# A nanobody against a DDE-type integrase/transposase/recombinase

The target is a DDE-type integrase/transposase/recombinase from the Terrabacteria group.

Target sequence: MKGAAQADLVDRHFRRFRTDQLWVADFTYVWTWSGWVYVAFVFDAYSRRVLGWRAATSMATPLVLDCLEMALFARRREGATGFAGLTHHTDAGSVYTSIAFTERLADEHIDPSVGSVGDAYDNSLAESQIGLYKSELIHLEGPWRDVAHVEAATAEWVS

Starting nanobody, numbered sequentially rather than by an antibody scheme: QVQLVEYGGGSVQAGGYLRLSCVASGSVSRINVAGWYRQAPGKERELVASIDDDGDIYYADSVKGRFTISRDNAKNTVYLQMNSLKPEDTAVYYCAAIFEDDLEEQYWGQGTQVTVSS

Predicted starting complex, target first:
């Protein structure tokens, strides 16, 4: 049943992915006249939506916390009642492993995942979405003055 | 103590070329993202070019086709090749970078003067 094995692989992908099963977080840099602005995103791997984002002038814990809170709020408003079983994945470094961030995930019963080792499809999702952000907005429209300019444009692009 | 030092500035006639380099020194990891700014007297500082960790490059419209940013990760150095220089390119050029082991801090060089005479 060679065709059945192929169909089973496709079927397993559908069964393993749904909303609030895997969130992928990453950040990028936007070059402005005032220096780099950091933009963090959280994407749902199944729906491919931007669930949360935040722009700031410092790559610190509040940036990624605010991004996470936006995602949690959005999903609760849409009817989510809890996040047990959800994995939050990032390749990005120390900010996502800070005590404050990891405790916030634990409060929501979200399982953390950090590193470059993971499902190749899931890792490439964030790269693709950030690539679109850069090509469709950041590199096409500019120059950028500051964080407020980037924030306003990013809000429009996400909607 | 991390330092960025710009080299290669100087005076040149219009139509000439210069190559700037930005060398990271001190106990630093590899450059993650880097860019070149410039500021002419009486003007606001402007971004000239940038290169990120994925190799994505940005150029200001005023320099497209004339300037090229590049990097050498083995030397922890960023370059700006400036061709077809114009008097309006006269400015202090600053290197800026973010390092892989300190993504929370943006580092700036002290700047190098570029003067293009007509």
């Amino acid at each position: 049943m060679k065709g059945a094995a192929q169909a089973d692989l496709v079927d397993r992908h559908f069964r393993r992915f749904r909303t609030d099963q895997l969130w992928v977080a990453d950040f990028t840099y936007v070059w402005t006249w005032s220096g780099w602005v950091y933009v963090a995103f959280v994407f749902d791997a199944y729906s491919r939506r931007v669930l949360g984002w935040r722009a700031a002038t410092s790559m610190a814990t509040p940036l990624v916390l605010d991004c996470l809170e936006m995602a949690l709020f959005a999903r609760r408003r849409e009817g989510a009642t809890g996040f047990a079983g959800l994995t939050h994945h990032t390749d990005a470094g120390s900010v996502y492993t800070s005590i404050a961030f990891t405790e916030r995930l634990a409060d929501e019963h979200i399982d953390p995942s950090v590193g470059s080792v993971g499902d190749a499809y899931d890792n490439s999702l964030a790269e693709s979405q950030i690539g679109l952000y850069k090509s469709e907005l950041i590199h096409l429209e500019g120059p950028w003055r500051d964080v407020a300019h980037v924030e306003a444009a990013t809000a429009e692009w996400v909607s | 103590q991390v330092q960025l030092v710009e080299y290669g500035g100087g005076s040149v006639q219009a139509g000439g070329y210069l190559r700037l380099s930005c060398v990271a020194s001190g106990s630093v990891s590899r450059i993650n993202v880097a860019g070149w700014y410039r500021q002419a007297p009486g003007k606001e500082r402007e971004l000239v070019a940038s290169i990120d960790d994925d190799g994505d490059i940005y150029y200001a419209d005023s320099v497209k086709g004339r300037f090229t940013i590049s990097r050498d990760n083995a030397k922890n150095t960023v370059y700006l090749q400036m061709n077809s220089l114009k008097p309006e390119d006269t400015a202090v050029y600053y290197c800026a970078a973010i390092f892989e082991d300190d993504l929370e801090e943006q580092y700036w060089g002290q700047g190098t003067q570029v003067t293009v005479s007509s």

All structures described here, and all gains, losses and neutral effects, are computed rather than measured.

## CDR1 and the base of CDR3

The predicted effect of N32->I on target engagement is a reduction relative to the starting nanobody, our first baseline. The mutation trades a polar amide in CDR1 for a branched hydrocarbon. Neither version docks convincingly, so contacts cannot explain the difference, and N32 stays.

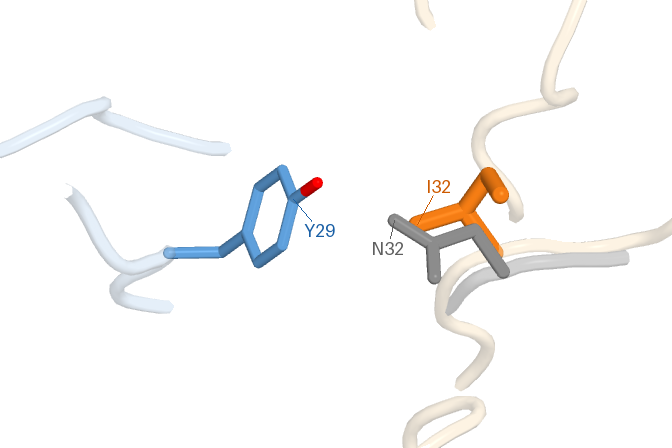
N32->I near target Y29, with the old side chain gray, the new one orange and target residues blue. In every panel, a dashed line is a polar contact in that particular model; the description keeps to bonds found in a majority of the models.

Introducing A34->G/A96->L/F99->L greatly raises the predicted affinity, and this design becomes the baseline. The binder now has a defined pose. Its L96 rests against target W31, G35 and W36, its G34 grazes W36, and its L99 makes no lasting contact. Removing the methyl group at position 34 may make room for the target's tryptophan, but the three mutations arrive together and none can claim the gain.

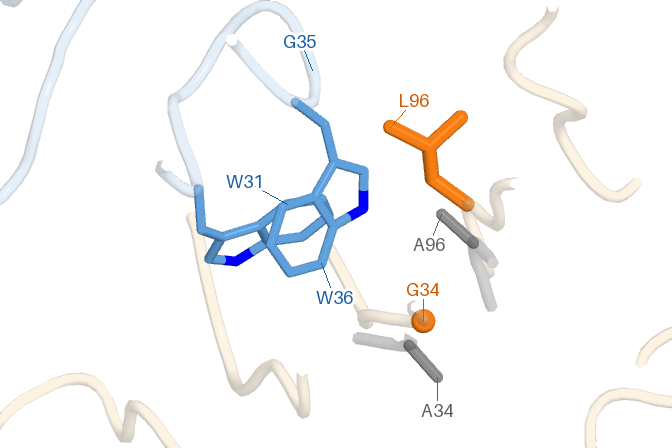
A96->L and A34->G with target W31, G35 and W36.

## CDR2 and the neighboring loops

On this prediction, S50->L/Y58->F would make binding much weaker. In the baseline, binder S50 lies against target W31 and W36, and binder Y58 against W31; the mutant has no reliable placement. Leucine may crowd the tryptophans, or the lost hydroxyl groups may matter. An aromatic surface does not automatically reward a more hydrophobic partner.

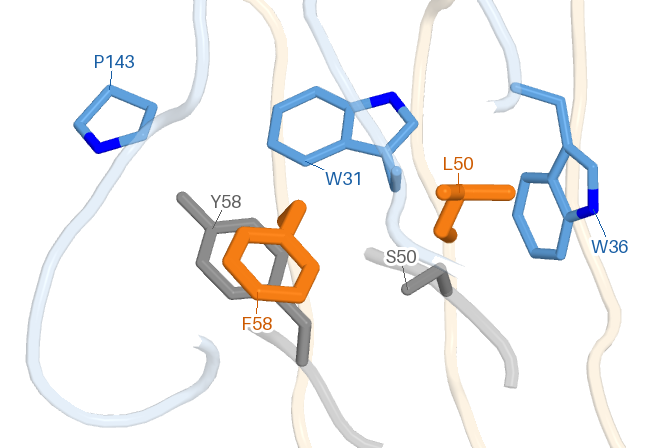
S50->L/Y58->F with target W31, W36 and P143.

D53->M, compared with the baseline, is predicted to reduce affinity sharply. The aspartate sits against target Y29, whereas methionine finds no stable partner. Binder L47 also loses target T32 and W33, and binder D52 loses its packing with target W36. These wider losses suggest that the longer side chain disturbs how the whole nanobody sits.

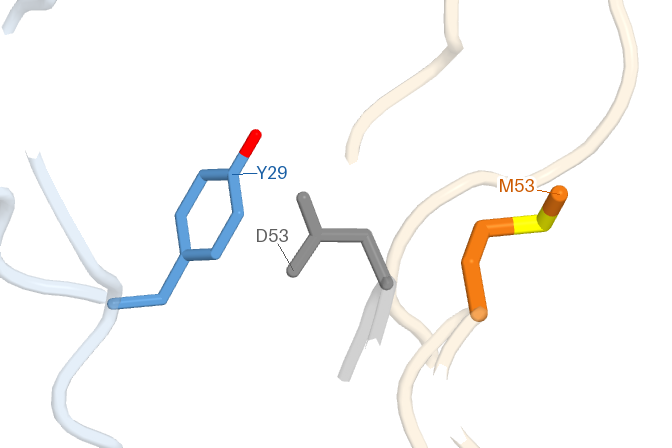
D53->M beside target Y29.

I'd call I51->L/E104->W a loser for predicted binding. Binder position 51 only brushes target W36 with either side chain. In CDR3, E104 contacts target A60, and tryptophan extends that contact to M59. The added packing does not explain the decline, which could come from either mutation.

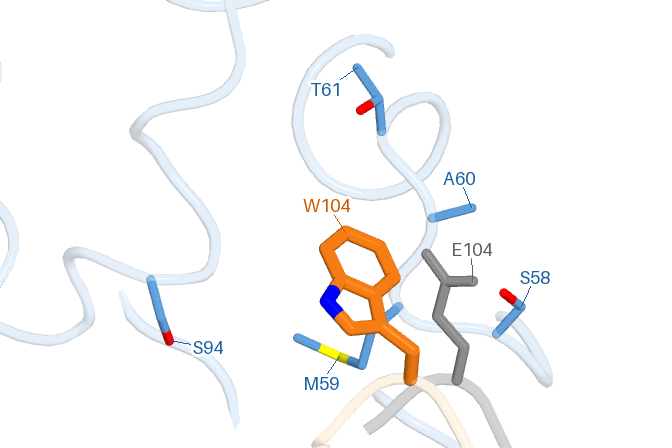
E104->W with target S58, M59, A60, T61 and S94.

The computed effect of V33->N on target engagement is an improvement, and the mutation joins the baseline. Both side chains lie against target Y29 and W36. Elsewhere, binder E104 gains target M59, while binder Y37 and L96 lose target W31 and binder L47 loses target T32. The flat amide may fit against the rings better than branched valine does, although the contacts alone do not establish why it helps.

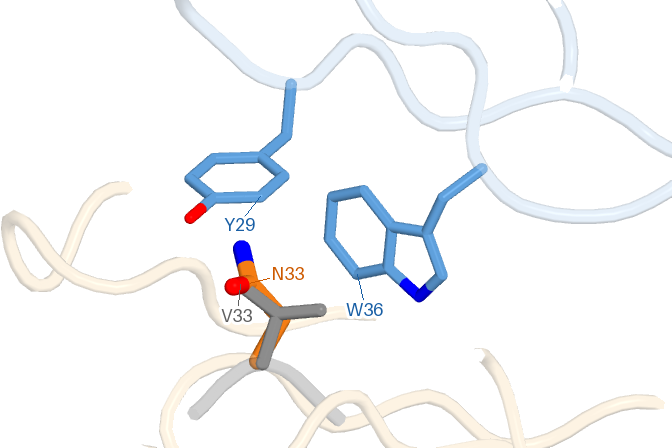
V33->N with target Y29 and W36.

Introducing D54->N greatly lowers the expected affinity. Binder D54 forms a salt bridge with target K134, but the neutral asparagine hardly reaches that lysine. Binder S50 gains a hydrogen bond to target W31, and binder L47 loses target W33. Aspartate and asparagine are nearly the same size, so the lost negative charge is the likely cause.

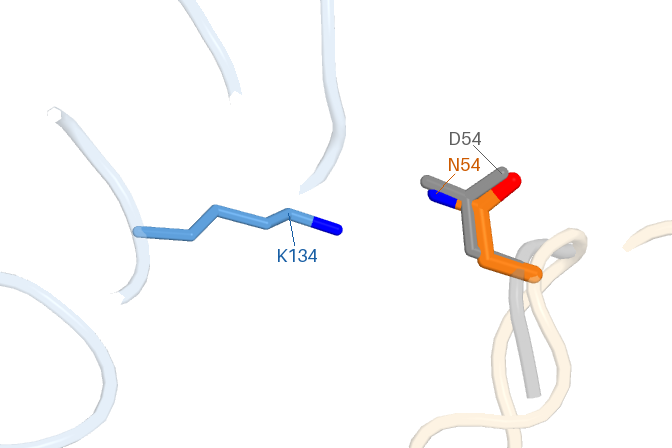
D54->N beside target K134.

According to the prediction, N33->D/G34->S/I51->K would make binding far weaker. In the baseline, binder N33 meets target Y29 and W36, while G34 and I51 lightly touch that same tryptophan. The mutant no longer settles into a dependable pose. Two new charges and an added side chain near aromatic rings are all plausible liabilities, and this design cannot separate them.

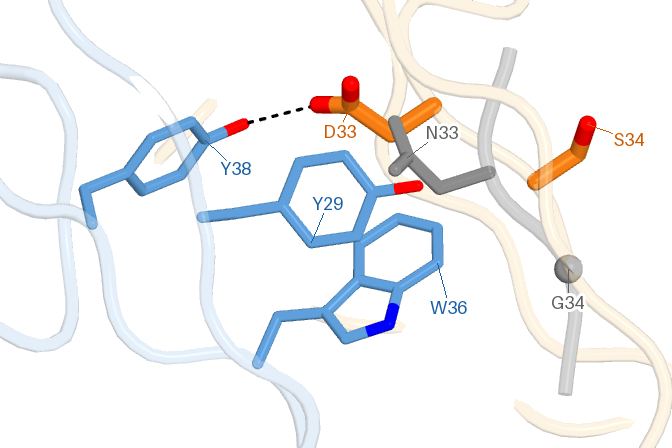
N33->D and G34->S with target Y29, W36 and Y38.

## CDR3 and its partners across the interface

Compared with the baseline, D102->V is predicted to reduce affinity. Binder D102 only skims target S94, whereas V102 packs against it and adds a backbone hydrogen bond. Binder Y37 and L96 also regain target W31. These gains do not account for the result; perhaps a hydrophobic, beta-branched residue suits this part of the loop less well than a polar one.

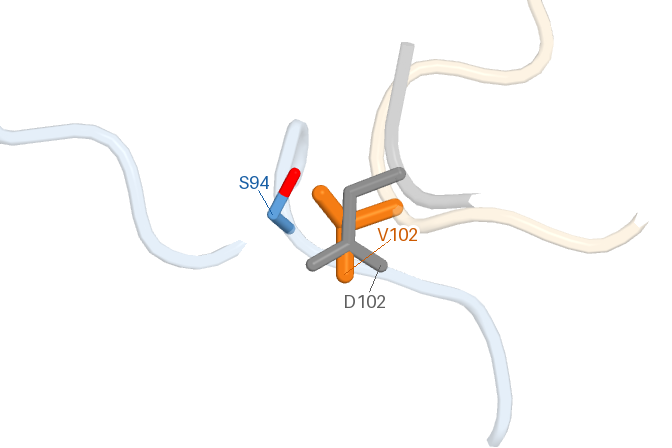
D102->V beside target S94.

I'd count D52->Y/L103->Y as a loss for modelled binding. Binder D52 contacts target W36 and forms a salt bridge with K134. Tyrosine gives up that bridge, lies against target Y29, W36 and H139, and hydrogen-bonds to the W31 backbone. Binder position 103 goes from grazing target M59 to packing against F27 and M59, with a backbone hydrogen bond to Y38.

Binder Y37 also gains target W31 and T32, and binder R45 bonds to the backbone of target W33, while binder E104 loses M59. One reading is that all this new contact fails to repay the lost charge pair.

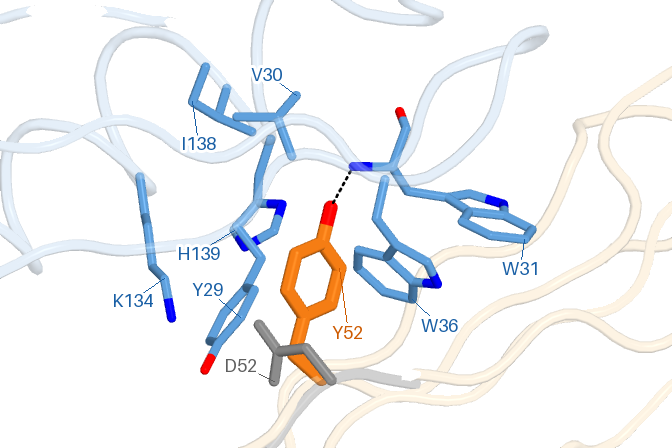
D52->Y among target Y29, W31, W36, K134 and H139.

The predicted effect of G34->Y/L96->I on target engagement is a large reduction. In the baseline, binder G34 just touches target W36, and binder L96 lies against G35 and W36. The mutant cannot be placed with confidence. A tyrosine ring probably does not fit where glycine sat, although the altered branching at position 96 may contribute.

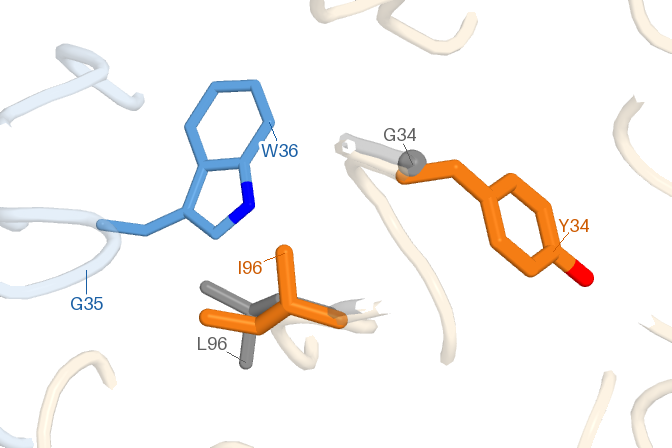
G34->Y/L96->I, laid onto the baseline pose, with target G35 and W36.

Introducing N33->I/E104->Y/Q106->R lowers the computed affinity steeply. No trustworthy pose remains, and all three original residues had substantial roles. Binder N33 rests on target Y29 and W36. Binder E104 contacts target F27, Y29 and M59, with a hydrogen bond to Y29 and a backbone hydrogen bond to Y38. Binder Q106 lies against target W36 and bonds to its backbone. Bulkier replacements plausibly disrupt this network, though the blame cannot be divided.

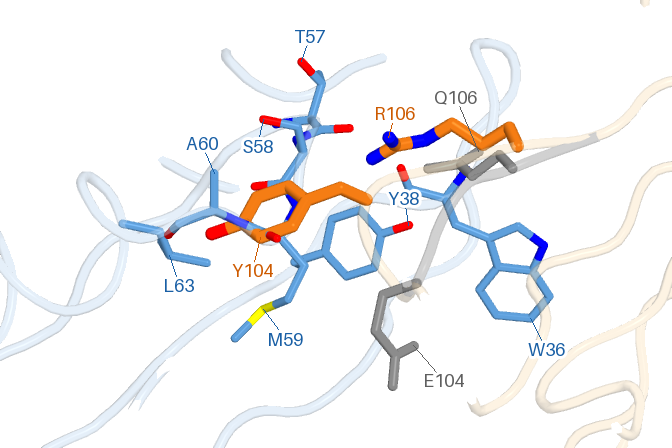
E104->Y and Q106->R, laid onto the baseline pose, near target W36, Y38, T57 and M59.

D56->I/I98->L, set against the baseline, is predicted to reduce affinity greatly. Binder position 98 keeps its contacts with target Y29, W36 and Y38. Binder D56, however, forms a salt bridge with target K134 and packs against H139, while isoleucine retains only a glancing contact with the histidine.

The bridge from binder D54 to K134 also goes, as does the contact of binder E104 with M59. Binder Y37 gains target W31, and binder Q106 bonds to the backbone of target T57. Lost charge pairing is the likelier explanation, but neither mutation is tested alone.

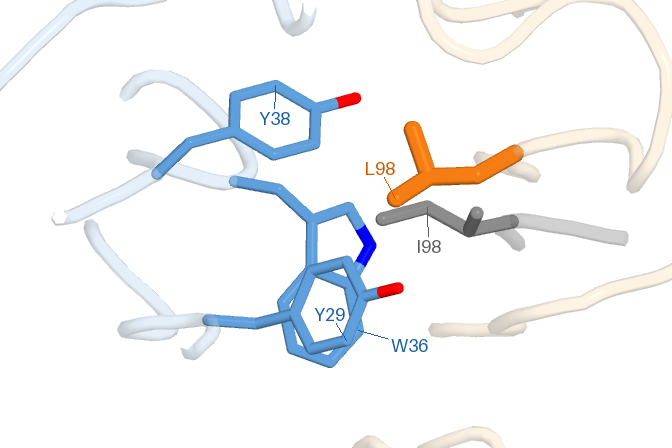
I98->L with target Y29, W36 and Y38.

## Around target Y29 and W36

I'd call G34->A/D53->P/L103->H a heavy loser for predicted binding. Binder A34 brushes target W31 as well as W36, P53 loses the aspartate's contact with target Y29, and H103 meets target M59 more fully than leucine does.

Binder Y37 and S50 gain interactions with target W31, and binder Q106 with T57. Meanwhile, binder L47 loses target W33, S50 its packing with W36, and D54 its bridge to K134. Proline may constrain CDR2 unfavorably, or the methyl group at position 34 may shift the fit.

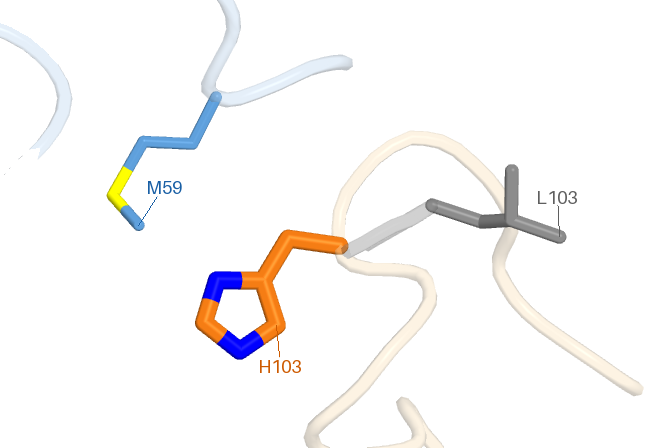
L103->H beside target M59, with the baseline binder laid onto the new pose.

On this prediction, D53->S would leave binding about the same, so the baseline keeps D53. Serine touches target Y29 more lightly than aspartate does. Binder Y37 and L47 gain target W31 and T32 respectively, and binder D56 hydrogen-bonds to target H139, while binder D54 loses its bridge to K134 and E104 loses M59. Taken with methionine and proline, this suggests that position 53 prefers a small polar residue but need not be charged.

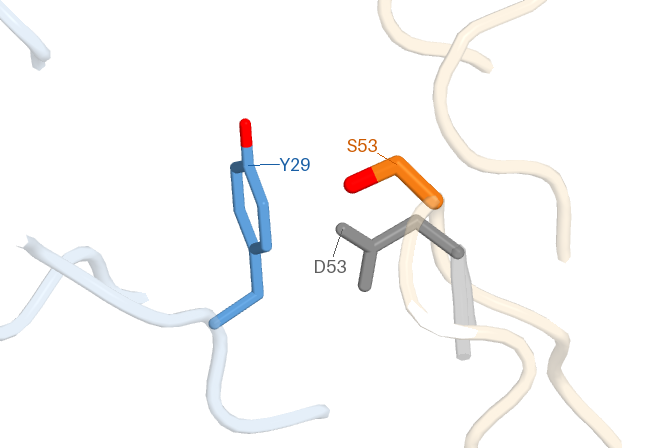
D53->S beside target Y29.

N33->F/L103->V, compared with the baseline, is predicted to cut affinity severely. Binder N33 normally sits against target Y29 and W36, and binder L103 grazes M59; with both replaced, no convincing complex emerges. Phenylalanine may be too large beside the target's rings, though an effect of the valine cannot be excluded.

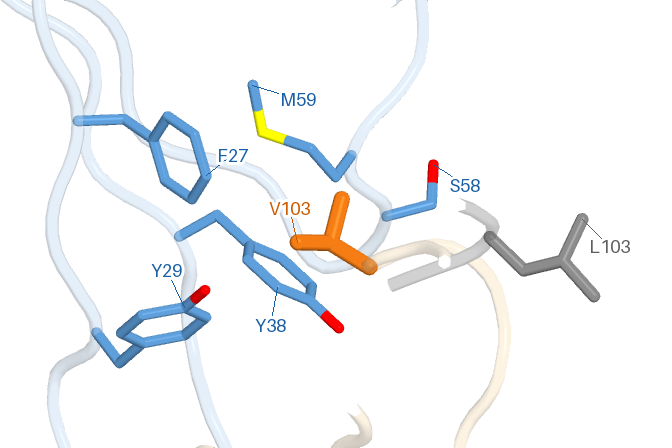
L103->V, laid onto the baseline pose, with target F27, Y29, Y38, S58 and M59.

Introducing L96->A/D102->N raises the predicted affinity, and both mutations are kept. Binder A96 retains target W36 but releases G35, and N102 gives up the aspartate's faint contact with target S94. In the binder framework, E44 gains packing with target W33 and a salt bridge to R145, and L47 regains target T32. Binder S50 and D52 stop packing against W36, and D54 loses its bridge to K134.

The nanobody may be settling toward its framework contacts, through either mutation. Since position 96 is back to its starting alanine, leucine there is evidently not needed for a defined pose.

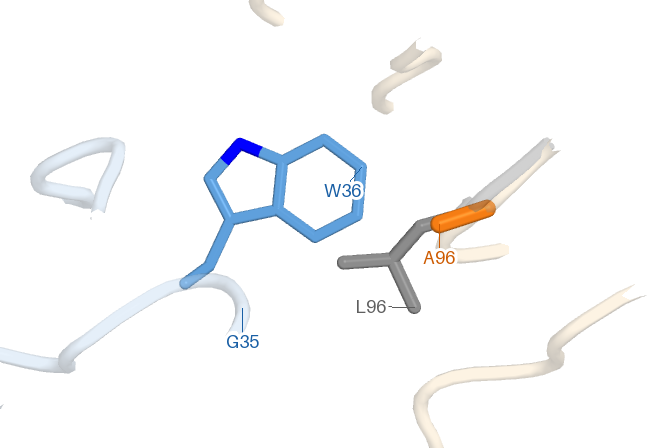
L96->A with target G35 and W36.

## The interface as a whole

This last design is the best overall. It differs from the start by V33->N/A34->G/F99->L/D102->N, has a confidently modelled interface, and is predicted to bind far better.

Final sequence: QVQLVEYGGGSVQAGGYLRLSCVASGSVSRINNGGWYRQAPGKERELVASIDDDGDIYYADSVKGRFTISRDNAKNTVYLQMNSLKPEDTAVYYCAAILEDNLEEQYWGQGTQVTVSS

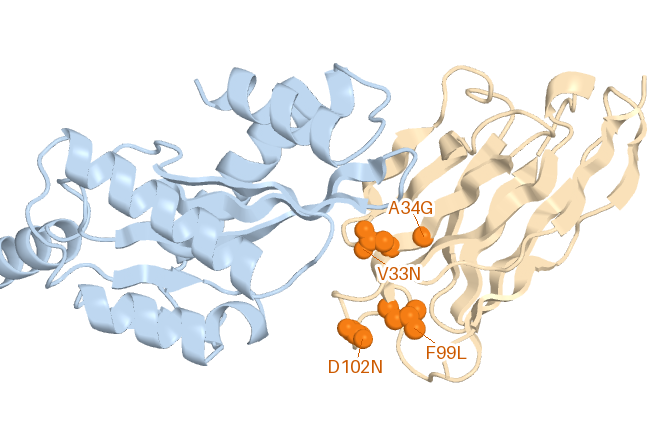
The whole complex, with the target pale blue, the binder pale orange and side chains that differ from the start as orange spheres.

The predictions favor a binder that fits closely around the target's aromatic residues Y29, W31, W33 and W36. Near target Y29 and W36, that means compact binder residues: asparagine at 33, glycine at 34 and alanine at 96, although only N33 is supported by a single mutation. Binder N32 hydrogen-bonds to Y29, and binder I98 supplies hydrophobic packing against both rings. Binder S50 and Y58 meet target W31, while framework Y37, E44, E46 and L47 surround target W33. In CDR3, Q106 hydrogen-bonds to target W36 and Y38, the L103 backbone bonds to Y38, and E104 lies against M59.

They also favor acidic side chains facing the target's positive charges: binder D52 and D56 at K134, and binder E44 at R145. Binder D54 is best left acidic, even though its direct salt bridge comes and goes. Binder position 53 appears to need a small polar residue, and position 102 a polar one.

The predictions argue against removing the acids near target K134 and against adding bulk at binder positions 33, 34 and 50, though the evidence on bulk comes from combined mutations. They also discourage adding hydrophobic side chains merely to gain contact, since several designs touch more of the target and are still predicted to bind less well.